The antibody Fv studied here covers a largely acidic surface of the actinomycete transcriptional regulator WhiB. This surface takes in a run of short helices and loops near the N-terminus and one face of a longer helix that follows.

Target sequence: MDWRHRAACRDEDPELFFPVTDIGPGAKQVDEAKSICATCPVRERCLRFALDNGLTYGVFGGMTEQDRADLVRRSAHAA

Starting Fv: VH: EVKLQESGPGLVAPSQSLSITCTVSGFSRTSLSVNWVRQPPGKGLEWLGMIGRHGLESYNSALKSRLSISKDNSKSQVFLKMNSLQTDDTARYYCARARVDDDGRQEYYWGQGTSVTVSS VL: DIELTQSPASLAVSLGQRATISCRASKSLSQTGQIFLFWYQQKPGQPPKLLIYLVSNRASGVPDRFWGSGSGTDFTLNIHPVEEEDAATYYCQHQQPSSKTFGAGTKLEIK

Computed backbone of the complex, before any changes:
């Protein structure tokens, strides 16, 4: 069907990729989610999906909401 | 075919330790991410904890001091250990694992469960 | 931790009618775009089966006569029309990274 069928996160509890905090227990959850994404054959496609749709939550393509916001800011400054 | 199967001791004396093995087959990966849930006879479901693919561990806060979860990816096995058993730990113990099907819908696969009785 | 209160504890519904089961959370289930509220069906002697994920999405193989709704603290599972095979106990569940909480269950009987 589409790229989601090849995603490494397919066999994980969905809330794993939606941390509420990024400190303490949330940091460990973010590390786990990023480690899963690091081996994902569709990681870059997943990141592009999150960027194209302006997602403001969740770990997509190995990047948290803050990581994606930082990426967008860097691209805006590279003129 | 996706299968999870629990195996455990059946009968355990109070104050002893429980060890249960969850064997996982039929998934496309050998790396394991599994939840443990128990159900006392005639009662509801209680989540015990989980182990993640890359070592994340999470436990029910009321039971955390007595629980540990570990795994052996080469054997596709996940292990639950519970110390200091009491009679109210009598329950059916399940392992369960999430999956997204080919149509993008969520599903969970559960084992049949293994019955554990804590009695002298 | 969040507590989930299900009501009623049991109900009997005629074949073809609607069953409505409630799940109330002890505090608002706040999410960044999603609420991790799930519904399970369990028949005697069987493990639970996922019916509904993320409040309102039907799980794999679940017919569209099952549907969920809700927000904040109040969530419902609806079954319409009720069929013979729907006799079971139904559980709501909230998932978060450090805790997964089940409701006490609601037993549905066909009268």
């Amino acid at each position: 069907m589409d790229w989601r069928h090849r995603a490494a996160c397919r066999d994980e509890d969905p809330e794993l990729f939606f941390p509420v905090t990024d400190i303490g227990p949330g940091a460990k959850q973010v590390d786990e989610a990023k480690s899963i994404c690091a081996t994902c054959p569709v990681r870059e496609r997943c990141l592009r999906f999150a960027l194209d749709n302006g997602l403001t939550y969740g770990v997509f393509g190995g990047m948290t909401e803050q990581d994606r916001a930082d990426l967008v800011r860097r691209s805006a400054h590279a003129a | 075919e996706v299968k999870l199967q629990e195996s455990g001791p059946g009968l355990v004396a109070p104050s002893q330790s429980l060890s249960i093995t969850c064997t996982v087959s039929g998934f496309s990966r050998t790396s394991l991410s599994v939840n443990w849930v128990r159900q006392p006879p005639g009662k509801g479901l209680e989540w015990l904890g989980m182990i993640g693919r890359h070592g994340l561990e999470s436990y029910n806060s009321a039971l955390k001091s007595r629980l540990s979860i570990s795994k052996d990816n080469s054997k596709s096995q996940v292990f639950l250990k519970m110390n200091s058993l009491q009679t109210d730990d009598t329950a059916r113990y399940y392992c369960a694992r999430a999956r997204v099907d080919d149509d993008g819908r969520q599903e969970y696969y559960w084992g049949q469960g293994t019955s554990v009785t804590v009695s002298s | 931790d969040i507590e989930l209160t299900q009501s009623p504890a049991s109900l009997a519904v005629s074949l073809g009618q609607r069953a409505t089961i409630s799940c109330r959370a002890s505090k608002s289930l706040s999410q960044t775009g999603q609420i991790f509220l799930f519904w399970y069906q369990q028949k005697p002697g069987q493990p639970p089966k996922l019916l509904i994920y993320l409040v309102s999405n039907r799980a794999s193989g679940v017919p569209d006569r099952f549907w969920g709704s809700g927000s904040g603290t109040d969530f419902t599972l609806n079954i319409h029309p009720v069929e013979e095979e729907d006799a079971a106990t139904y559980y709501c569940q909230h998932q978060q990274p450090s805790s997964k909480t089940f409701g006490a269950g609601t037993k549905l009987e066909i009268k």

Binder residues carry H: or L: for the heavy or light chain, while target residues have no prefix. Numbering is sequential along each chain and follows no antibody scheme. All structures and outcomes are computed, with the effect of each replacement inferred from a predicted interface rather than measured. Each mutant is made from, and compared with, the running best, initially the starting Fv.

## Mutant 1: L:Pro97→Val

L:Pro97, in CDR-L3, rests against the target's Gln29. With valine here, predicted binding is improved. The new side chain keeps Gln29 and also reaches Glu15 and Leu16, so a branched hydrocarbon probably fills the space among them better than the proline ring. L:Val97 joins the running best.

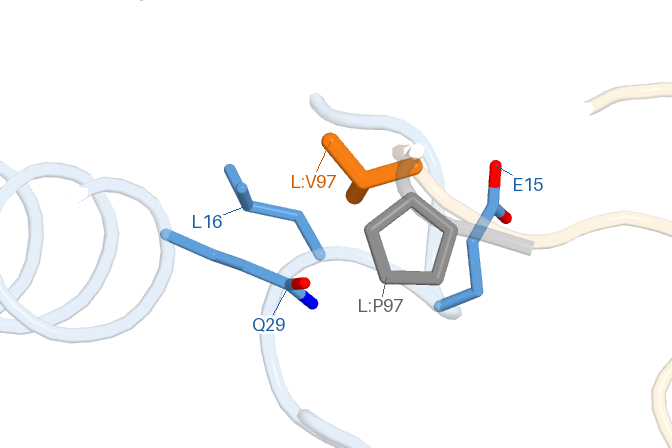
L:Pro97→Val beside Glu15, Leu16 and Gln29, with the old side chain gray, the new one orange and target residues blue. Each close-up shows one of several predicted models, with close polar atoms joined by dashes; some don't hold up in repeat predictions, and the text doesn't count them.

## Mutant 2: L:Thr32→Asn

In the running best, L:Thr32 of CDR-L1 lies against Val20. Asparagine leaves predicted binding unchanged. It leans on Tyr57 instead, apparently trading one peripheral contact for another, and threonine stays.

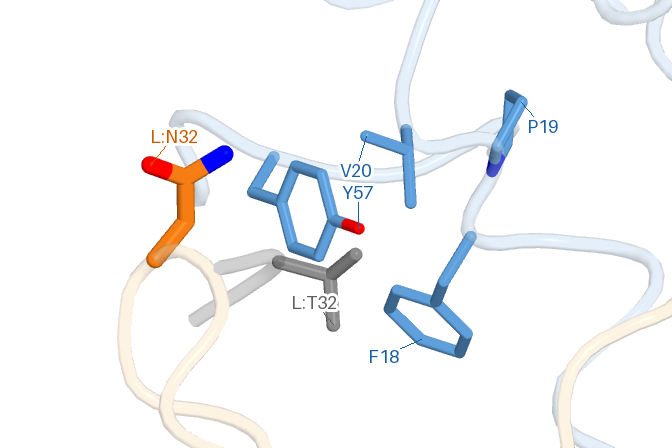
L:Thr32→Asn with Phe18, Pro19, Val20 and Tyr57.

## Mutant 3: H:Ser33→His

H:Ser33, in CDR-H1, hydrogen-bonds to Glu12. The histidine mutant scores level with the running best. Its ring lies on Glu12 and bonds to the Asp11 backbone, which may offset the loss of the serine's bond and of a salt bridge between L:Lys100 and Asp13. Serine is retained.

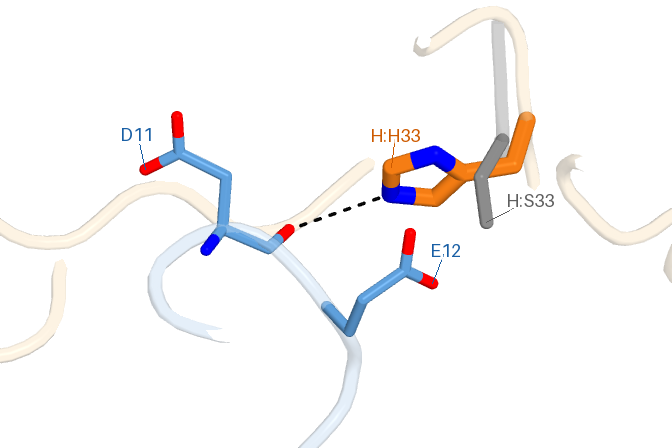
H:Ser33→His near Asp11 and Glu12.

## Mutant 4: L:Phe36→Asn

The ring of L:Phe36, in CDR-L1, covers Pro14, Glu15 and Phe18. Asparagine is predicted to be harmful, and only the Glu15 contact survives. A small polar amide is likely a poor substitute for a broad nonpolar face against the target's proline and phenylalanine rings. L:Phe36 stays.

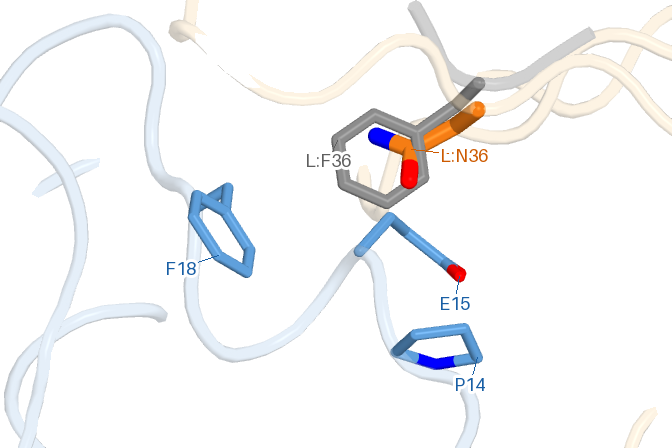
L:Phe36→Asn with Pro14, Glu15 and Phe18.

## Mutant 5: L:Lys100→Asn

From CDR-L3, L:Lys100 forms salt bridges with both Asp13 and Glu15. The calculation disfavors asparagine, which only grazes Glu15. Shorter and neutral, it leaves the two carboxylates without this positive partner, a loss that new packing elsewhere does not appear to repay. Lysine is kept.

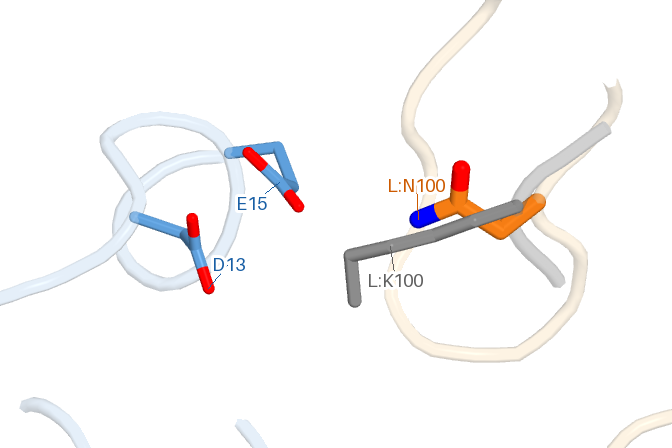
L:Lys100→Asn beside Asp13 and Glu15.

## Mutant 6: L:Val97→Asp

L:Val97 nestles among Glu15, Leu16 and Gln29. The aspartate mutant scores far below the running best, and the model cannot place it on the target reliably, so its contacts are unknown. A negative charge beside Glu15 and the nonpolar Leu16 is plausibly costly. Valine remains.

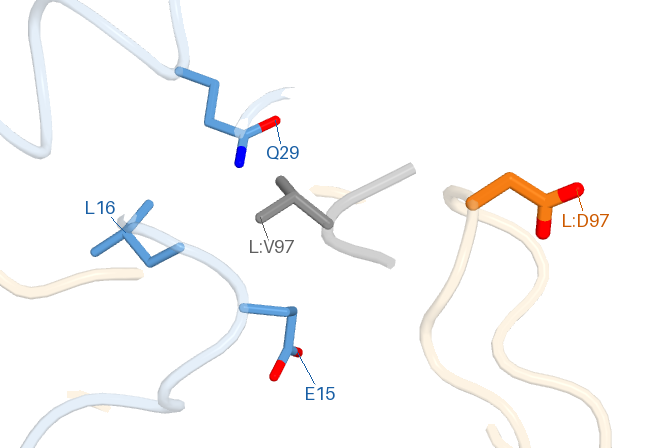
L:Val97→Asp laid onto the earlier design's pose, with Glu15, Leu16 and Gln29.

## Mutant 7: H:Arg99→Lys

H:Arg99, in CDR-H3, pairs with Asp11 but also sits near the like charge of Arg10. Lysine is predicted to be harmless. It keeps the salt bridge and avoids the close approach to Arg10, while H:Val100 swaps one backbone bond to Arg10 for one to Asp11. These and other shifts seem to cancel, and arginine stays.

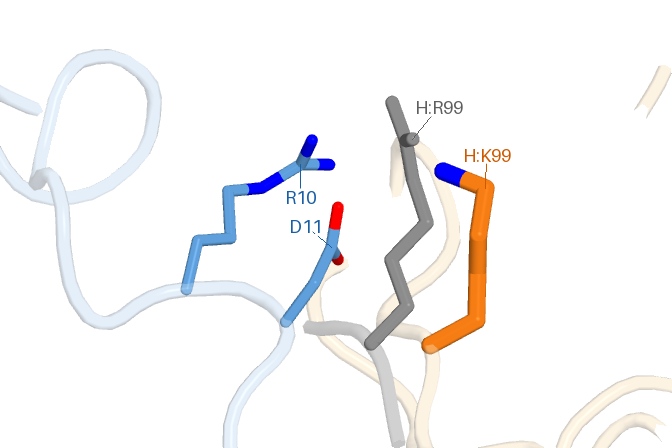
H:Arg99→Lys with Arg10 and Asp11.

## Mutant 8: H:Ala98→Arg

The methyl group of H:Ala98, in CDR-H3, touches Asp13. With arginine, predicted binding is unchanged. It adds a salt bridge to Asp13 and a contact with Pro14, but H:Asp102 loses its salt bridge to Arg10 and H:Ser33 its bond to Glu12. The new pairing may be paid for by its neighbors, so alanine remains in place.

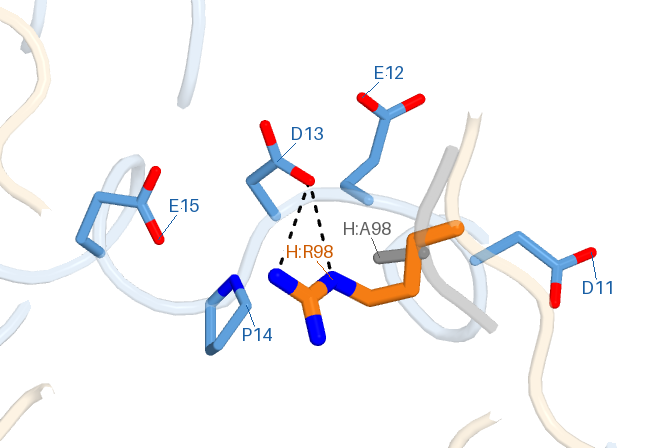
H:Ala98→Arg beside the target stretch from Asp11 to Glu15.

## Mutant 9: H:Leu56→Val

H:Leu56, in CDR-H2, lies across Lys28 and Glu32 on the longer helix, and its backbone hydrogen-bonds to Glu32. The valine mutant is predicted to bind worse. It still touches Glu32 but loses Lys28 and the backbone bond, suggesting that it is too short to span this turn of helix. Leucine is retained.

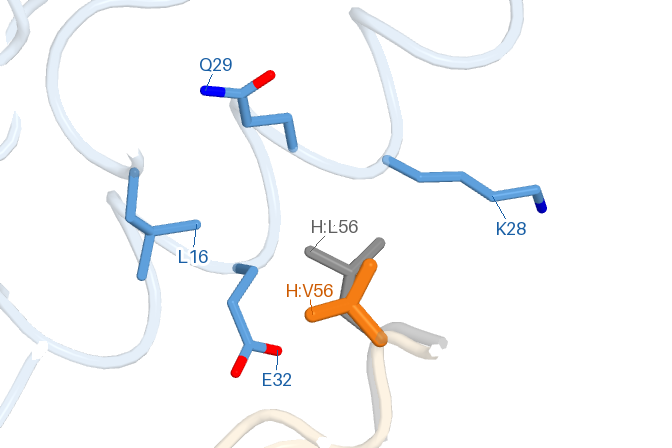
H:Leu56→Val with Leu16, Lys28, Gln29 and Glu32.

## Mutant 10: H:His54→Phe

Also in CDR-H2, H:His54 contacts Glu32, Ser35 and Ile36, and bonds to Glu32 through its backbone. Phenylalanine is favored by the calculation. The backbone bond persists, the ring now covers Ser35, Ile36 and Thr39, and H:Leu56 gains a contact with Gln29. A larger, nonpolar ring probably suits the surface around Ile36 better than imidazole does. The running best now carries H:Phe54 alongside L:Val97.

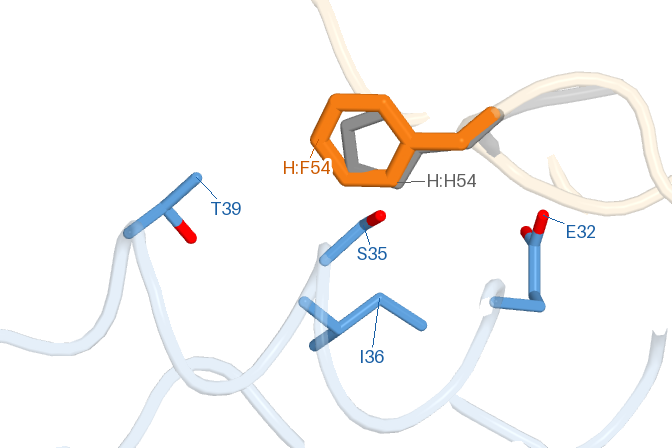
H:His54→Phe against Glu32, Ser35, Ile36 and Thr39.

## Mutant 11: H:Asn35→Leu

H:Asn35, in CDR-H1, hydrogen-bonds to Asp13. Leucine reduces predicted binding. It makes only a glancing contact with Asp13, which also loses its salt bridge to L:Lys100. Although similar in size, leucine cannot donate a side-chain hydrogen bond and likely leaves the carboxylate poorly satisfied. Asparagine stays.

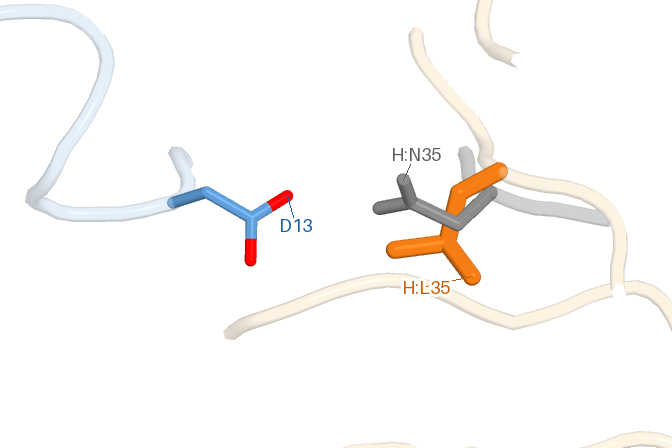
H:Asn35→Leu next to Asp13.

## Mutant 12: L:Thr32→Asn

This replacement returns in the new background, where L:Thr32 just brushes Phe18 and Tyr57. The mutant scores about the same as the running best. Asparagine again settles on Tyr57, a contact that seems to add little, and it is not carried forward.

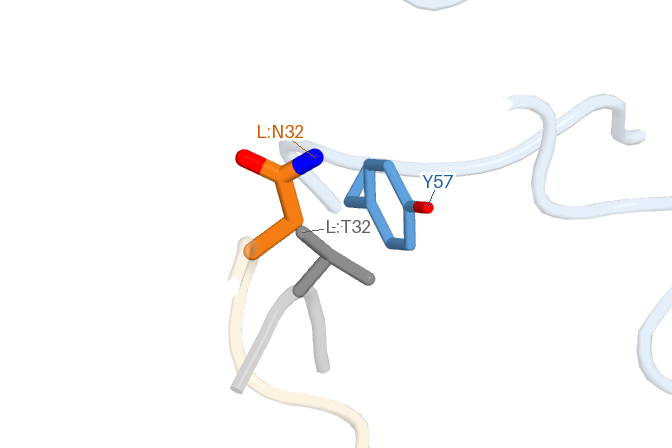
L:Thr32→Asn beside Tyr57.

## Mutant 13: H:Arg29→Tyr

H:Arg29, in CDR-H1, has no consistent contact with the target. Tyrosine is predicted to be neutral. It both rests on Asp11 and hydrogen-bonds to it, so the contacts do not explain the lack of gain. Arginine is kept.

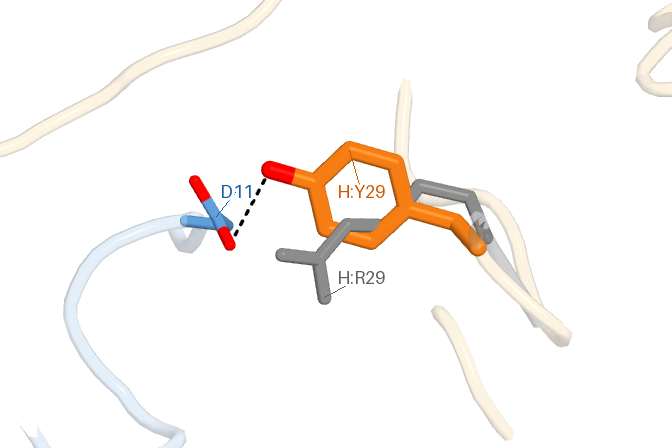
H:Arg29→Tyr near Asp11.

## Mutant 14: L:Gln95→Ser

L:Gln95, in CDR-L3, sits against Glu15. Serine makes no appreciable difference to predicted binding. It still reaches Glu15, which suggests that the extra length of glutamine contributes little. The running best is unaltered.

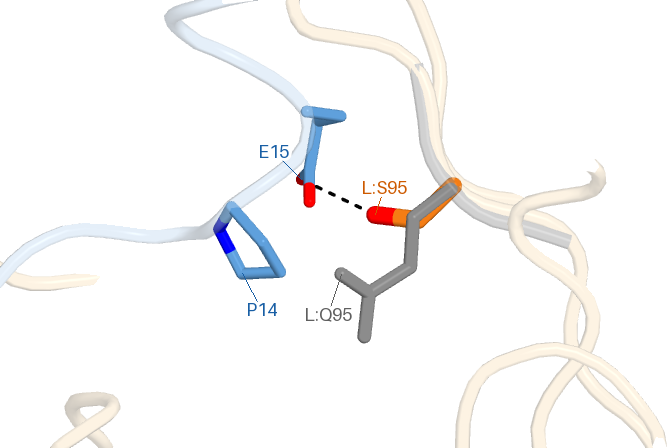
L:Gln95→Ser with Pro14 and Glu15.

## Mutant 15: H:Leu56→Asn

H:Leu56 now spans Lys28, Gln29 and Glu32, with its backbone bonded to Glu32. With asparagine, predicted binding is greatly reduced. The amide bonds to Glu32, but the Lys28 and Gln29 contacts disappear, as do the backbone bonds to Glu32 from positions H:53, H:54 and H:56. Nonpolar bulk here probably holds the whole loop against the helix, and leucine remains.

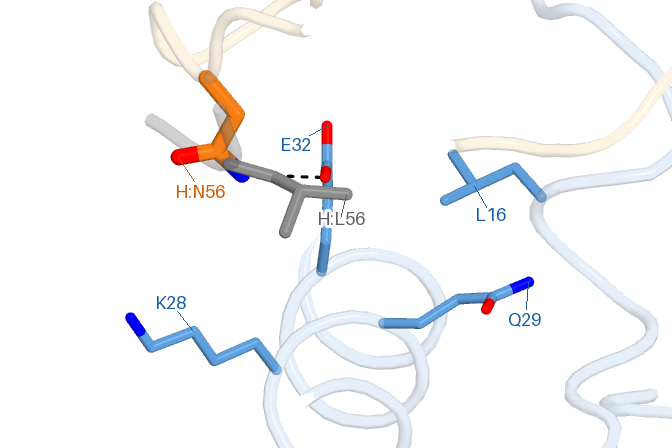
H:Leu56→Asn with Leu16, Lys28, Gln29 and Glu32.

## Mutant 16: H:Val100→His

H:Val100, in CDR-H3, touches Arg10 and holds it through backbone hydrogen bonds. The calculation neither favors nor disfavors histidine, which preserves these contacts and adds a bond to the Arg10 backbone. This position seems to work mainly through its main chain, and valine stays.

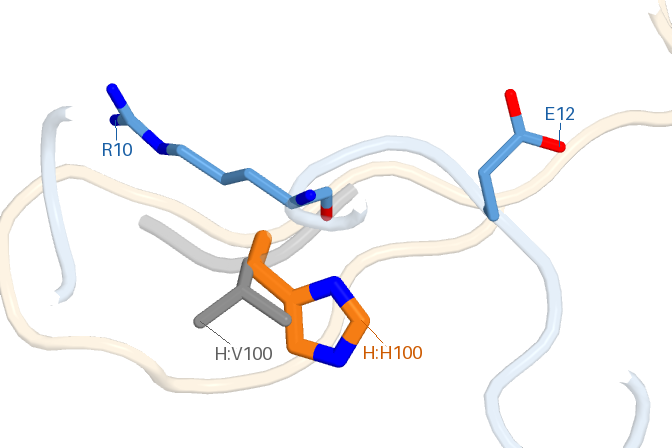
H:Val100→His near Arg10 and Glu12.

## Mutant 17: H:Leu56→Phe

The starting point is again H:Leu56, lying on Lys28, Gln29 and Glu32. The phenylalanine mutant scores on a par with the running best. It keeps all three contacts and the backbone bond to Glu32. Taken with valine and asparagine, this suggests that the site needs nonpolar reach but gains nothing from a ring. Leucine is kept.

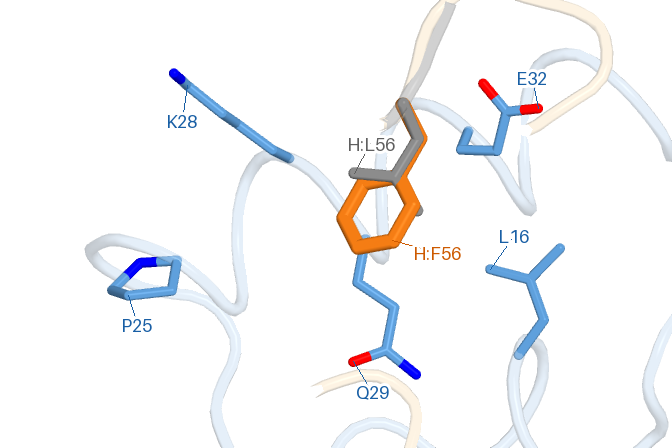
H:Leu56→Phe with Leu16, Pro25, Lys28, Gln29 and Glu32.

## Mutant 18: L:Val97→Thr

L:Val97 contacts Glu15, Leu16 and Gln29. The threonine mutant is predicted to bind far worse, and no dependable docked structure emerges. Threonine has nearly the shape of valine, with a hydroxyl in place of one methyl. Since aspartate fares similarly, polarity at this site, rather than charge alone, is the likely problem. Valine is retained.

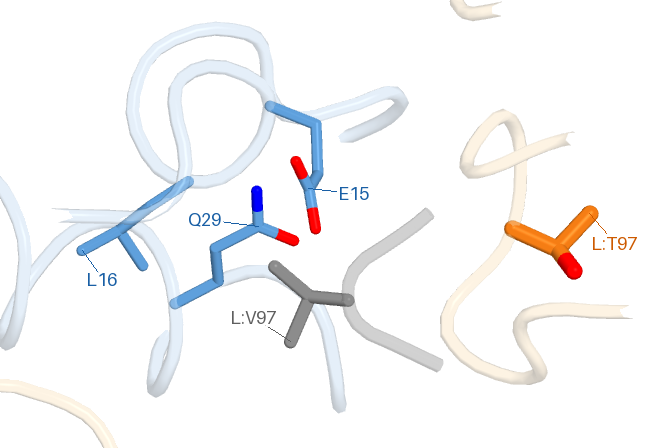
L:Val97→Thr laid onto the earlier design's pose, with Glu15, Leu16 and Gln29.

## The resulting design

The best design overall carries L:Pro97→Val and H:His54→Phe. It scores above the starting Fv, and its predicted interface is moderately confident.

Final Fv: VH: EVKLQESGPGLVAPSQSLSITCTVSGFSRTSLSVNWVRQPPGKGLEWLGMIGRFGLESYNSALKSRLSISKDNSKSQVFLKMNSLQTDDTARYYCARARVDDDGRQEYYWGQGTSVTVSS VL: DIELTQSPASLAVSLGQRATISCRASKSLSQTGQIFLFWYQQKPGQPPKLLIYLVSNRASGVPDRFWGSGSGTDFTLNIHPVEEEDAATYYCQHQQVSSKTFGAGTKLEIK

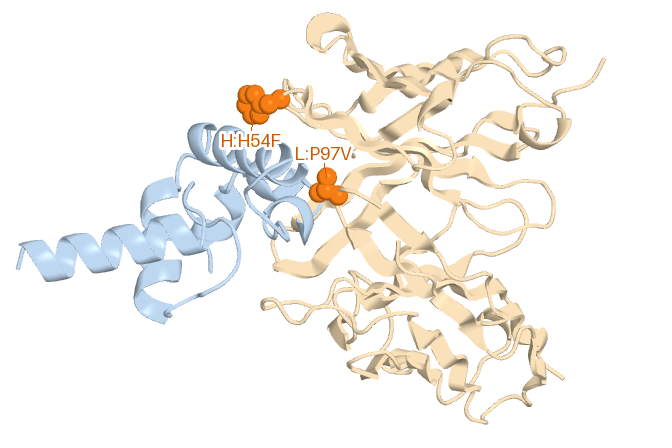
The whole final complex, with the target pale blue, the binder pale orange and the side chains that differ from the start as orange spheres.

## What this target wants

Despite the target's many charges, the predictions favor nonpolar side chains at several key positions. They favor valine at L:97 against Leu16, and aromatic rings at H:54 over Ile36 and at L:36 over Pro14 and Phe18. At H:56, they favor leucine or phenylalanine, long enough to reach Lys28 while the CDR-H2 backbone bonds to Glu32.

The acidic residues call for particular partners: a hydrogen-bond donor at H:35 for Asp13, and a long, positive side chain at L:100 for Asp13 and Glu15. CDR-H3 holds Arg10 through its backbone and H:Asp102. Positions H:29, H:33, H:98, H:99, H:100, L:32 and L:95 tolerate the replacements tried, though added polar contacts bring no predicted gain.

Above all, the calculations argue against polar side chains at L:97 and H:56. They also disfavor shortening H:56, removing the ring at L:36, and taking hydrogen-bond or charge partners away from Asp13 and Glu15.